Mutational variants of a 66-residue minibinder against a general stress protein from Bacillaceae

A tryptophan flanked by a proline and a phenylalanine is the most distinctive feature of the binding site considered here, on a general stress protein from Bacillaceae. The flat aromatic ring offers a large greasy surface, while the acidic residues just before it and the strands nearby offer charge and hydrogen-bonding groups. Every structure below, and every effect on binding, is calculated by computer; nothing has been measured at the bench.

Target sequence: MNKQQLEEKVHQILDNYQIGTLASIKDNKPFSRYMTFFHEGLHLYSATNKDTHKVEDLKENNQVHILIGFEHKGLQDSYLEIEGKAEVKESSDMKQKVWNNDLEPWFEGPDDPNYVVLDITPTEIRLMNERDHQPHVLEI

Starting binder sequence: QPYRLSPRSLALLREFVRRVREAKRRGRFAGGRLDSPAALRALRRLSRHSGVPRADILAEAFSFFD

Modelled complex:
Amino acid sequence: MNKQQLEEKVHQILDNYQIGTLASIKDNKPFSRYMTFFHEGLHLYSATNKDTHKVEDLKENNQVHILIGFEHKGLQDSYLEIEGKAEVKESSDMKQKVWNNDLEPWFEGPDDPNYVVLDITPTEIRLMNERDHQPHVLEI
Amino acid sequence: QPYRLSPRSLALLREFVRRVREAKRRGRFAGGRLDSPAALRALRRLSRHSGVPRADILAEAFSFFD
């Protein structure tokens, strides 16, 4: 698989799967939770509440890892392992950029003071469980 | 996913979110745990009427509020 084919597959997975796990670190221990991800190119975004343990933890250590794309029903479930760095963004511009109607029941609009954005910059993406049974690594 | 929730399912979602916020204020929603009978009842009703599994609804709630 060449780099262009790998990037196309990565975009395909991110287009088709929005729910994944985000792992974070607190006091040298891993913690993980499901999150909904939006993407622009290879950049990832997730909305969350400012007053959460994950936001506090990410402000202390911004390293994250994401699993996304696995469907329990398939025998050939290619998925991504994404290493990256998360920044907590509270600016009006970023919040407006990420805002969409799926967030409406959870927040009181894009100006909700408790609505914040996790801005996730990938540093490495691994395409797993491909038909050739080899991981494919996209370094960024 | 903008699954087109019926007006009833959307009302149930808003009720569930209200109960989650109440639970969070009382320290009953943290660490992956929702300890609120009212919120759990709202969750079951929402899941039943929307067809969305309870686990998926909870995962969204934890992503936003935990």
């Amino acid at each position: 698989m060449n780099k262009q084919q790998l990037e196309e597959k990565v975009h395909q997975i991110l287009d088709n799967y929005q729910i994944g796990t985000l792992a974070s670190i607190k006091d040298n221990k891993p913690f993980s939770r499901y999150m909904t991800f939006f993407h622009e190119g290879l950049h990832l975004y997730s909305a969350t509440n400012k007053d959460t343990h994950k936001v506090e933890d990410l402000k202390e250590n911004n390293q994250v890892h994401i699993l996304i794309g696995f469907e329990h029903k398939g025998l050939q479930d290619s998925y991504l392992e994404i290493e990256g760095k998360a920044e907590v963004k509270e600016s009006s511009d970023m919040k407006q950029k990420v805002w969409n109607n799926d967030l409406e029941p959870w927040f009181e609009g894009p100006d909700d003071p408790n609505y914040v954005v996790l801005d996730i910059t990938p540093t490495e993406i691994r395409l797993m469980n491909e038909r050739d049974h080899q991981p494919h690594v996209l370094e960024i | 996913q903008p699954y087109r929730l019926s007006p009833r399912s959307l009302a149930l979602l808003r009720e569930f979110v209200r109960r989650v916020r109440e639970a969070k204020r009382r320290g009953r929603f943290a660490g992956g745990r929702l300890d609120s009978p009212a919120a759990l009842r709202a969750l079951r009703r929402l899941s039943r009427h929307s067809g969305v599994p309870r686990a998926d609804i909870l995962a969204e709630a934890f992503s936003f509020f935990d």

In the target, the tryptophan is Trp106, between Pro105 and Phe107 and preceded by Asn101, Asp102, Leu103 and Glu104. The strand residues of the site are Ile19, Tyr34 to Thr36 and Ser46 to Asn49, with Asp51, Thr52 and Lys54 close by. The starting binder has no reliably predicted placement on this surface. Each variant below is built on the best design so far and compared with it.

Variant 1. Leu10Phe and Phe16Leu, both in the binder's first helix, are made together. If this pair is engineered into the binder, the target is predicted to find it an unchanged partner. Neither the old nor the new side chains have a dependable modelled position on the target, so the contacts cannot explain the result. The pair moves an aromatic ring from one helix position to another and leaves overall greasiness much the same. The starting design remains the best design so far.

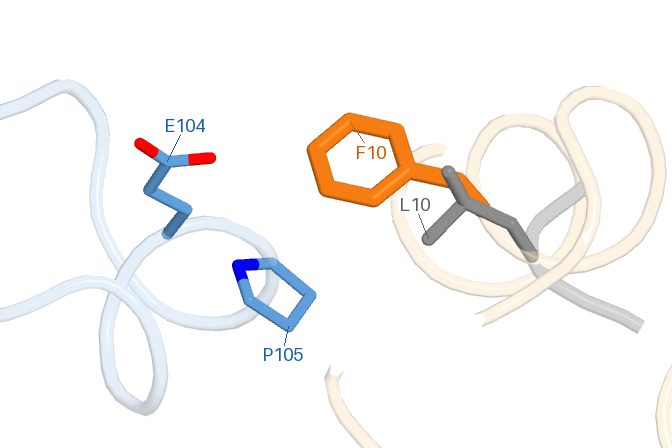
Close-up of Leu10Phe, with the old side chain in gray, the new one in orange and target residues Glu104 and Pro105 in blue. In every panel, a dashed line is a polar contact in that particular model; the discussion ignores those that don't recur across predictions.

Variant 2. Ala30Val, in a loop, is combined with Phe62Met, in the third helix. All told, this variant is predicted to bind the target no differently. Again no trustworthy contacts are modelled before or after. Both mutations exchange one nonpolar side chain for another, which may be why little changes. The starting design is retained.

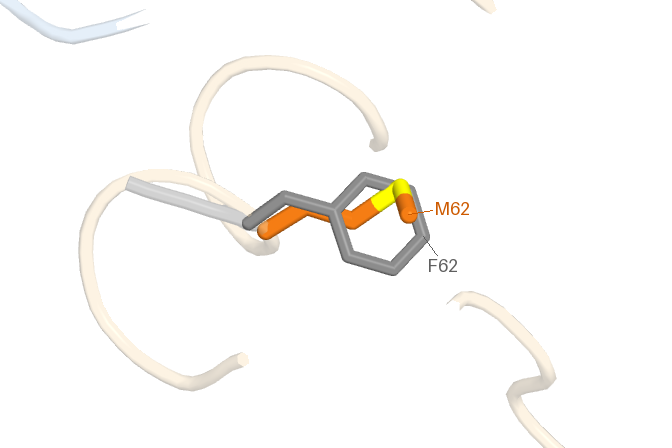
Close-up of Phe62Met, with no target residue near enough to be drawn.

Variant 3. Phe64Arg replaces an aromatic residue near the end of the third helix with a long, charged one. In this binder, the mutation is not predicted to alter binding. A placement does appear for Arg64: its side chain hydrogen-bonds to the backbone of target Ala47, its own backbone bonds to Thr48 and pairs with the backbone of Asn49, and it lies against Trp106 and Phe107. These contacts bring no predicted gain, and they do not show why. The starting design stays in place.

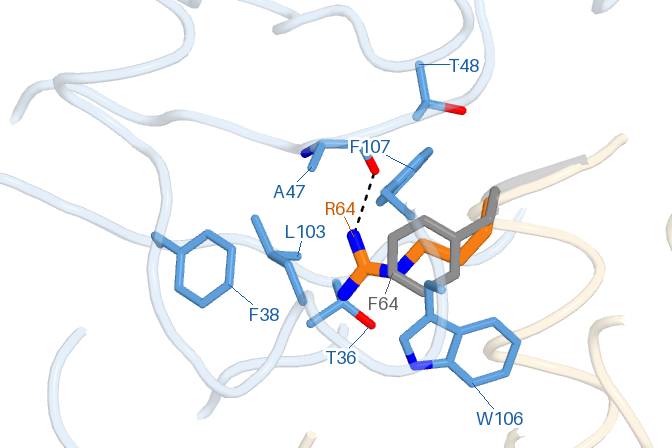
Close-up of Phe64Arg, with target residues Thr36, Phe38, Ala47, Thr48, Leu103, Trp106 and Phe107.

Variant 4. Tyr3Ser, in the loop before the first helix, is paired with Phe64Ile. The entry for this pair lists its predicted effect on binding as favorable, by a plain margin. Neither original residue had a reliable position. Now Ser3 hydrogen-bonds to target Asp102 through both its backbone and its side chain, while Ile64 rests on Trp106 and Phe107 and its backbone bonds to Thr48 and Asn49. The small polar serine probably suits the acidic Asp102, and the greasy isoleucine the aromatic pair, but the two contributions are not separated. This variant becomes the best design so far.

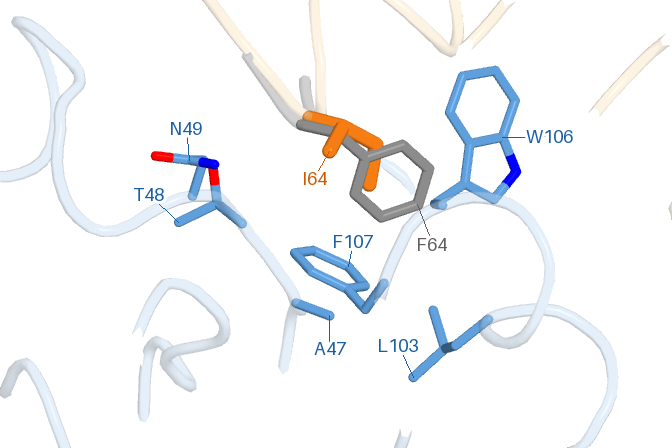
Close-up of Phe64Ile, with target residues Ala47, Thr48, Asn49, Leu103, Trp106 and Phe107.

Variant 5. Leu13Glu, in the first helix, is made with Glu60Phe and Ser63Asn, both in the third. Relative to the best design so far, predicted binding deteriorates sharply. Before the change, Leu13 sits against target Pro105 and Trp106, Glu60 touches Trp106, and the backbone of Ser63 hydrogen-bonds to Thr48 and Lys54. Afterwards, none of the three new residues has a dependable placement. Putting a charge where leucine met a nonpolar surface is a likely cost, though the three mutations cannot be told apart. The variant is set aside.

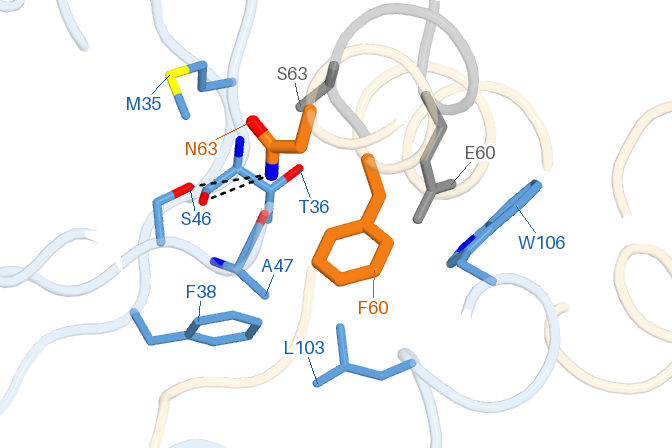
Close-up of Ser63Asn and Glu60Phe, with target residues Met35, Thr36, Phe38, Ser46, Ala47, Leu103 and Trp106.

Variant 6. Phe65Asp, near the end of the third helix, is made alone. If it is engineered into this binder, the target is predicted to find it a much tighter partner. Phe65 leaned on target Asn49 and Trp106; Asp65 keeps the contact with Trp106 and adds a side-chain hydrogen bond to Asn49. Elsewhere, Leu5 now meets Asp102, Phe16 meets Trp106 and Val17 meets Pro105, while Pro2 loses Asp102 and Pro105 and Ser3 loses its backbone bond to Asp102. A polar partner for the polar Asn49 is a plausible reason for the gain. This variant is carried forward.

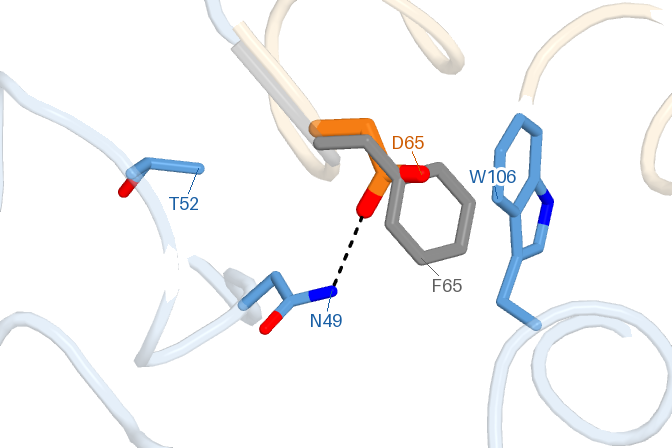
Close-up of Phe65Asp, with target residues Asn49, Thr52 and Trp106.

Variant 7. Glu60Val, in the third helix, is combined with Asp66Leu at the binder's last residue. All told, this variant is predicted to bind the target far more weakly. Glu60 only grazes target Thr36, Leu103 and Trp106, whereas the backbone of Asp66 hydrogen-bonds to Lys54. Neither replacement has a reliable modelled position. Losing a negative charge beside the positive Lys54 may contribute, but the pair leaves the blame unassigned. The Asp65 design remains the best so far.

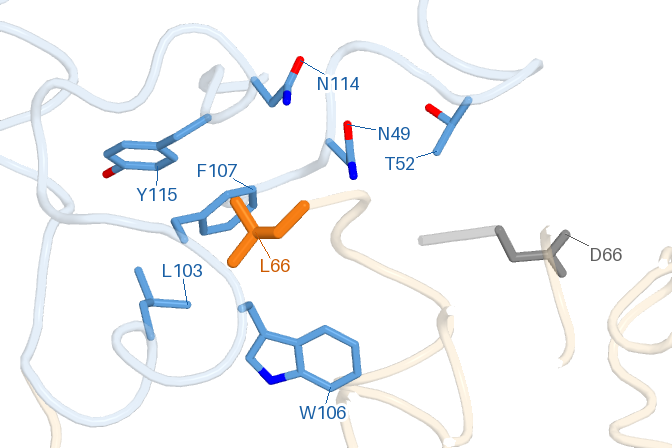
Close-up of Asp66Leu, the variant laid onto the earlier design's pose, with target residues Asn49, Thr52, Leu103, Trp106, Phe107, Asn114 and Tyr115.

Variant 8. Leu5Ala, in the opening loop, is joined to Ala61Ile, in the third helix. In this binder, the pair is predicted to reduce binding by a large amount. Leu5 rested on target Asp102, and the shorter Ala5 holds no lasting contact. Ile61 still meets Trp106, as Ala61 did. Arg4 picks up Asp102, but Ser3 loses its hydrogen bond there, Arg14 leaves Pro105 and Phe16 leaves Trp106. The lost reach at position 5 and the added bulk at 61 are both possible causes. The variant is not kept.

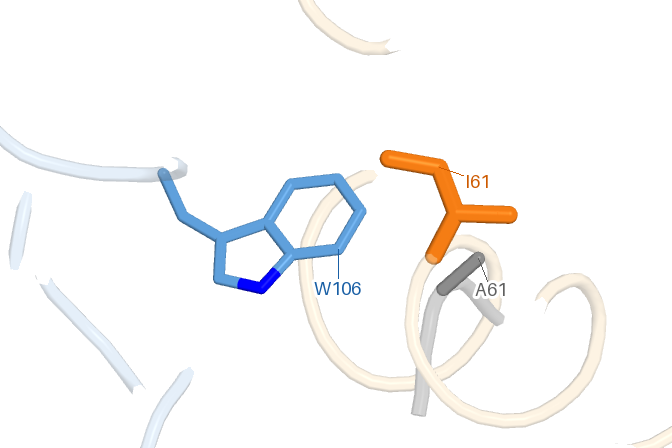
Close-up of Ala61Ile, with target residue Trp106.

Variant 9. Pro2Leu, in the opening loop, Arg14Tyr, in the first helix, and Glu60Val, in the third, are made together. The entry for this trio lists its predicted effect on binding as favorable, by a plain margin. Pro2 hardly met target Asn101; Leu2 lies against Asn101, Asp102, Glu104 and Pro105, and its backbone hydrogen-bonds to Asp102. Tyr14 gives up Arg14's salt bridge with Glu104 but still covers Glu104 and Pro105. Val60 now sits on Trp106, where Glu60 made only slight contact. Ala59 and Phe62 reach Tyr34, and Ser63 pairs with its backbone; against this, Ser3 and Leu5 lose Asp102 and Phe16 loses Trp106. More nonpolar surface against Pro105 and Trp106 probably helps, though no single mutation can claim the gain. This variant becomes the best design so far.

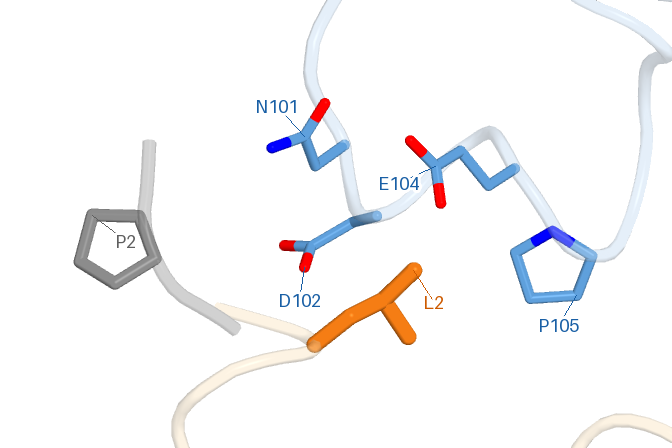
Close-up of Pro2Leu, the old binder laid onto the new pose, with target residues Asn101, Asp102, Glu104 and Pro105.

Variant 10. Leu10Arg, in the first helix, is paired with Asp66Leu. Relative to the best design so far, predicted binding deteriorates sharply. Leu10 had no lasting contact, while Arg10 forms a salt bridge with target Glu104 and a side-chain hydrogen bond to the backbone of Asn101. Leu66 only brushes Thr52, His53 and Lys54, and the backbone bond from Asp66 to Lys54 is gone. Ser3 regains a backbone bond to Asp102, but Leu2 leaves Asn101, Glu104 and Pro105. The new charge pairing evidently does not make up for the losses. The Leu2, Tyr14, Val60 design is retained.

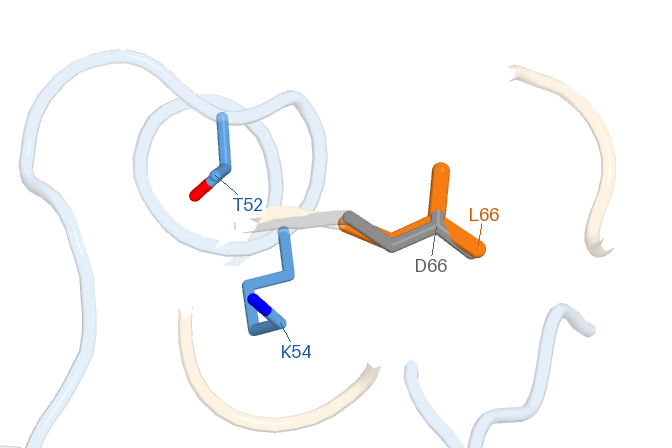
Close-up of Asp66Leu, with target residues Thr52 and Lys54.

Variant 11. Gln1Lys, at the start of the chain, is made with Arg21Trp, in the first helix, and Ser63Leu, in the third. If these are engineered into this binder, the target is predicted to find it a much looser partner. Gln1 merely skims target Asp102. Arg21 lies on Trp106 and its side chain hydrogen-bonds to that residue's backbone. Ser63 is busier: its side chain bonds to the backbone of Thr36, its backbone bonds to Tyr34, Thr48 and Lys54, and it touches Met35. None of the replacements has a dependable position. Leucine cannot form serine's side-chain hydrogen bond, a probable part of the cost, but the mutations are not separated. The variant is dropped.

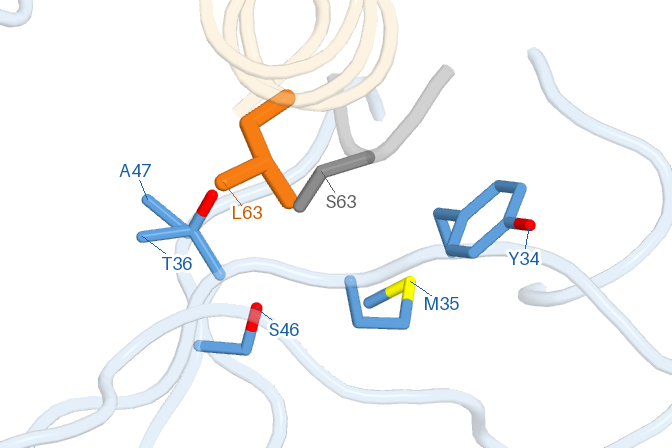
Close-up of Ser63Leu, the variant laid onto the earlier design's pose, with target residues Tyr34, Met35, Thr36, Ser46 and Ala47.

Variant 12. Gln1Leu is made alone. All told, this variant is predicted to bind the target more weakly, by a plain margin. Leu1 gains a greasy contact with target Ile19, and Ser63 adds a hydrogen bond to Thr36. Yet the neighboring Leu2 loses Asn101, Glu104 and Pro105, and that loss may outweigh the new contacts. The best design so far is unchanged.

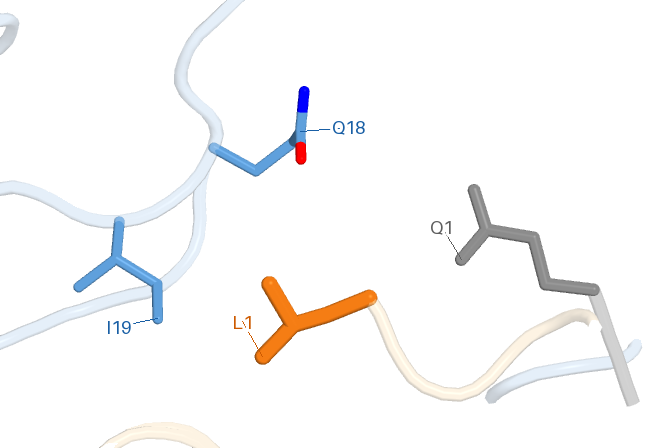
Close-up of Gln1Leu, the old binder laid onto the new pose, with target residues Gln18 and Ile19.

Variant 13. Gln1Leu is combined with Gly31Glu, in a loop, and Asp66Leu. In this binder, the trio is predicted to reduce binding by a large amount. Leu1 again meets target Ile19, and its backbone bonds to Asp102, as does that of Ser3. Glu31 makes slight contact with Arg33 and His53, and Leu66 with Thr52. In exchange, Asp66's backbone bond to Lys54 disappears, Leu2 leaves Asn101 and Glu104, and Phe62 leaves Tyr34. The losses fit the weaker prediction without assigning it to one mutation. The variant is not adopted.

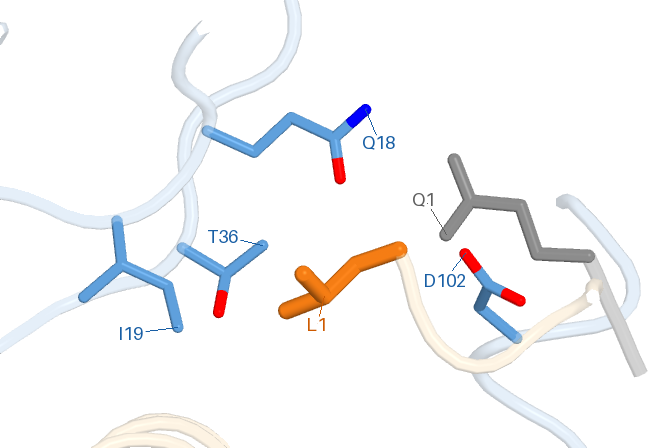
Close-up of Gln1Leu, the old binder laid onto the new pose, with target residues Gln18, Ile19, Thr36 and Asp102.

Variant 14. Leu10Arg, Arg21Lys and Asp66Leu are made together. The entry for this trio lists its predicted effect on binding as unfavorable, by a plain margin. Arg10 forms a salt bridge with target Glu104, and Lys21 keeps both of Arg21's contacts with Trp106. Leu66 makes only passing contact with Thr52, His53 and Lys54, replacing the backbone bond to Lys54, and Leu2 again loses Asn101, Glu104 and Pro105. As before, an added salt bridge does not offset the rest. The earlier design stands.

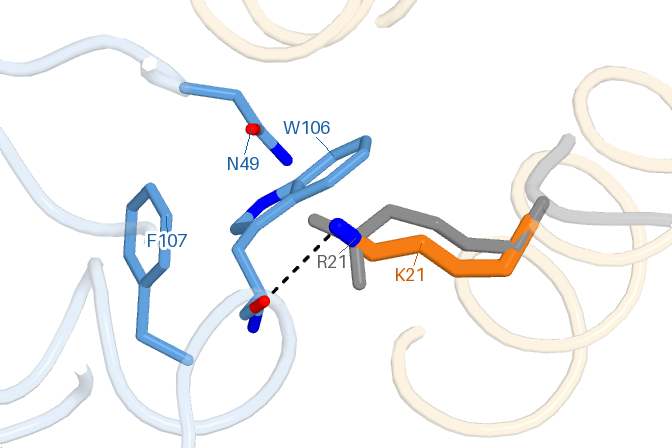
Close-up of Arg21Lys, with target residues Asn49, Trp106 and Phe107.

Variant 15. Arg21Lys is made alone. Relative to the best design so far, predicted binding deteriorates by a plain margin. Lys21 still lies on target Trp106 and hydrogen-bonds to its backbone, and the positive charge is kept. The only listed loss is Leu2's contact with Glu104, so the contacts explain little; arginine's broader, flatter charged group may simply suit the tryptophan better. Arg21 is retained.

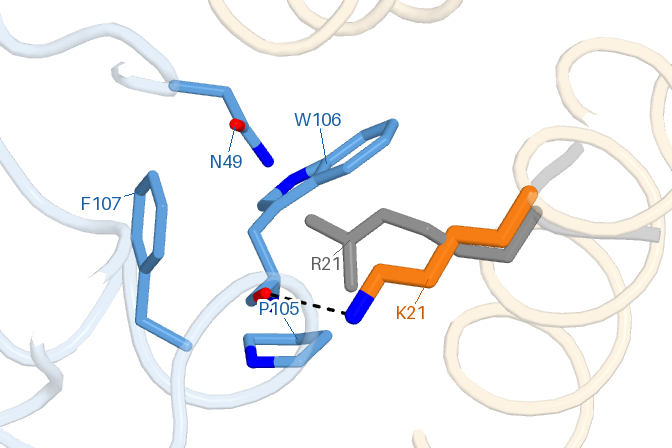
Close-up of Arg21Lys, with target residues Asn49, Pro105, Trp106 and Phe107.

Variant 16. Gly31Glu is made alone. If it is engineered into this binder, the target is predicted to find it a much looser partner. Neither Gly31 nor Glu31 holds a lasting contact with the target, yet Leu2, far away in sequence, loses Asn101, Glu104 and Pro105. The contacts do not show how the two are linked. Glycine is the most flexible residue, and the loop may depend on that. The variant is rejected.

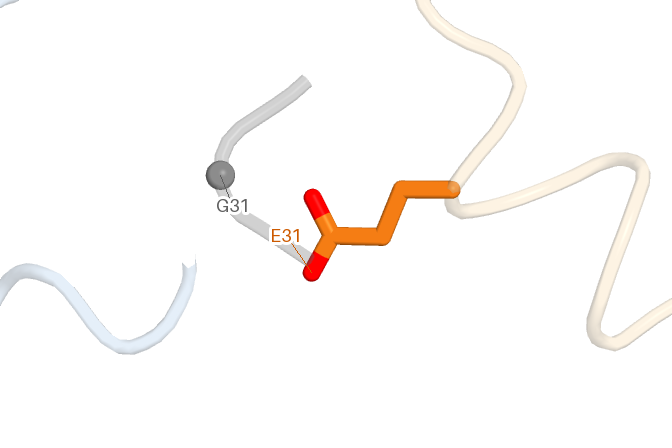
Close-up of Gly31Glu, the old binder laid onto the new pose, with no target residue near enough to be drawn.

The overall best is therefore variant 9, which carries Pro2Leu, Tyr3Ser, Arg14Tyr, Glu60Val, Phe64Ile and Phe65Asp and is predicted to bind far better than the starting design.

Final binder sequence: QLSRLSPRSLALLYEFVRRVREAKRRGRFAGGRLDSPAALRALRRLSRHSGVPRADILAVAFSIDD

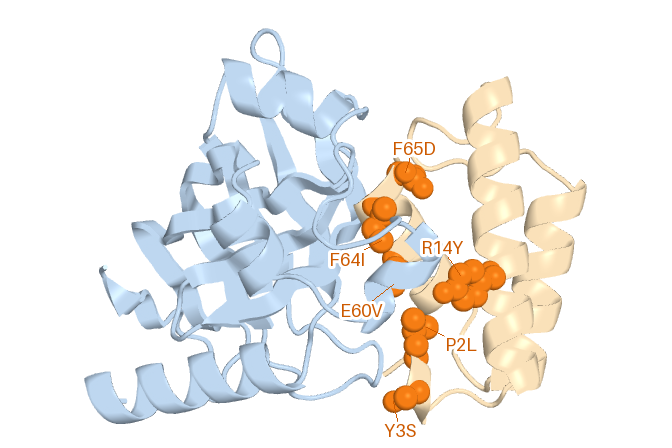
The whole final complex, with the target in pale blue, the binder in pale orange and the side chains that differ from the start as orange spheres.

What this target wants from a binder, as far as the predictions go, is a nonpolar cover over Pro105 and Trp106 with polar groups placed around it. In the best design, Leu2, Leu13, Tyr14 and Val17 cover Pro105, and Val17, Val60, Ala61 and Ile64 meet Trp106. The predictions favor nonpolar side chains at these positions, although the support from mutations at 2, 13, 14, 60 and 64 comes only from combinations. Leu2 deserves particular care, because every weakened variant of the best design with a reliable placement loses some of its contacts.

Around this cover, the predictions favor aspartate at 65, facing Asn49, which is the clearest single gain. They favor arginine over lysine at 21, against Trp106. Serine at 63 bonds along the strands, and both asparagine and leucine there appear only in much weaker variants. Aspartate at 66 is also best kept: leucine weakens every combination that includes it, though it is never tested alone. Lys24, never varied, hydrogen-bonds to the backbone of Asp51.

The predictions advise against leucine at position 1 and glutamate at 31, each unfavorable on its own. They also caution against judging a mutation by its new contacts alone: Arg10 gains a salt bridge with Glu104, and Leu1 gains Ile19, yet no variant carrying either is predicted to improve.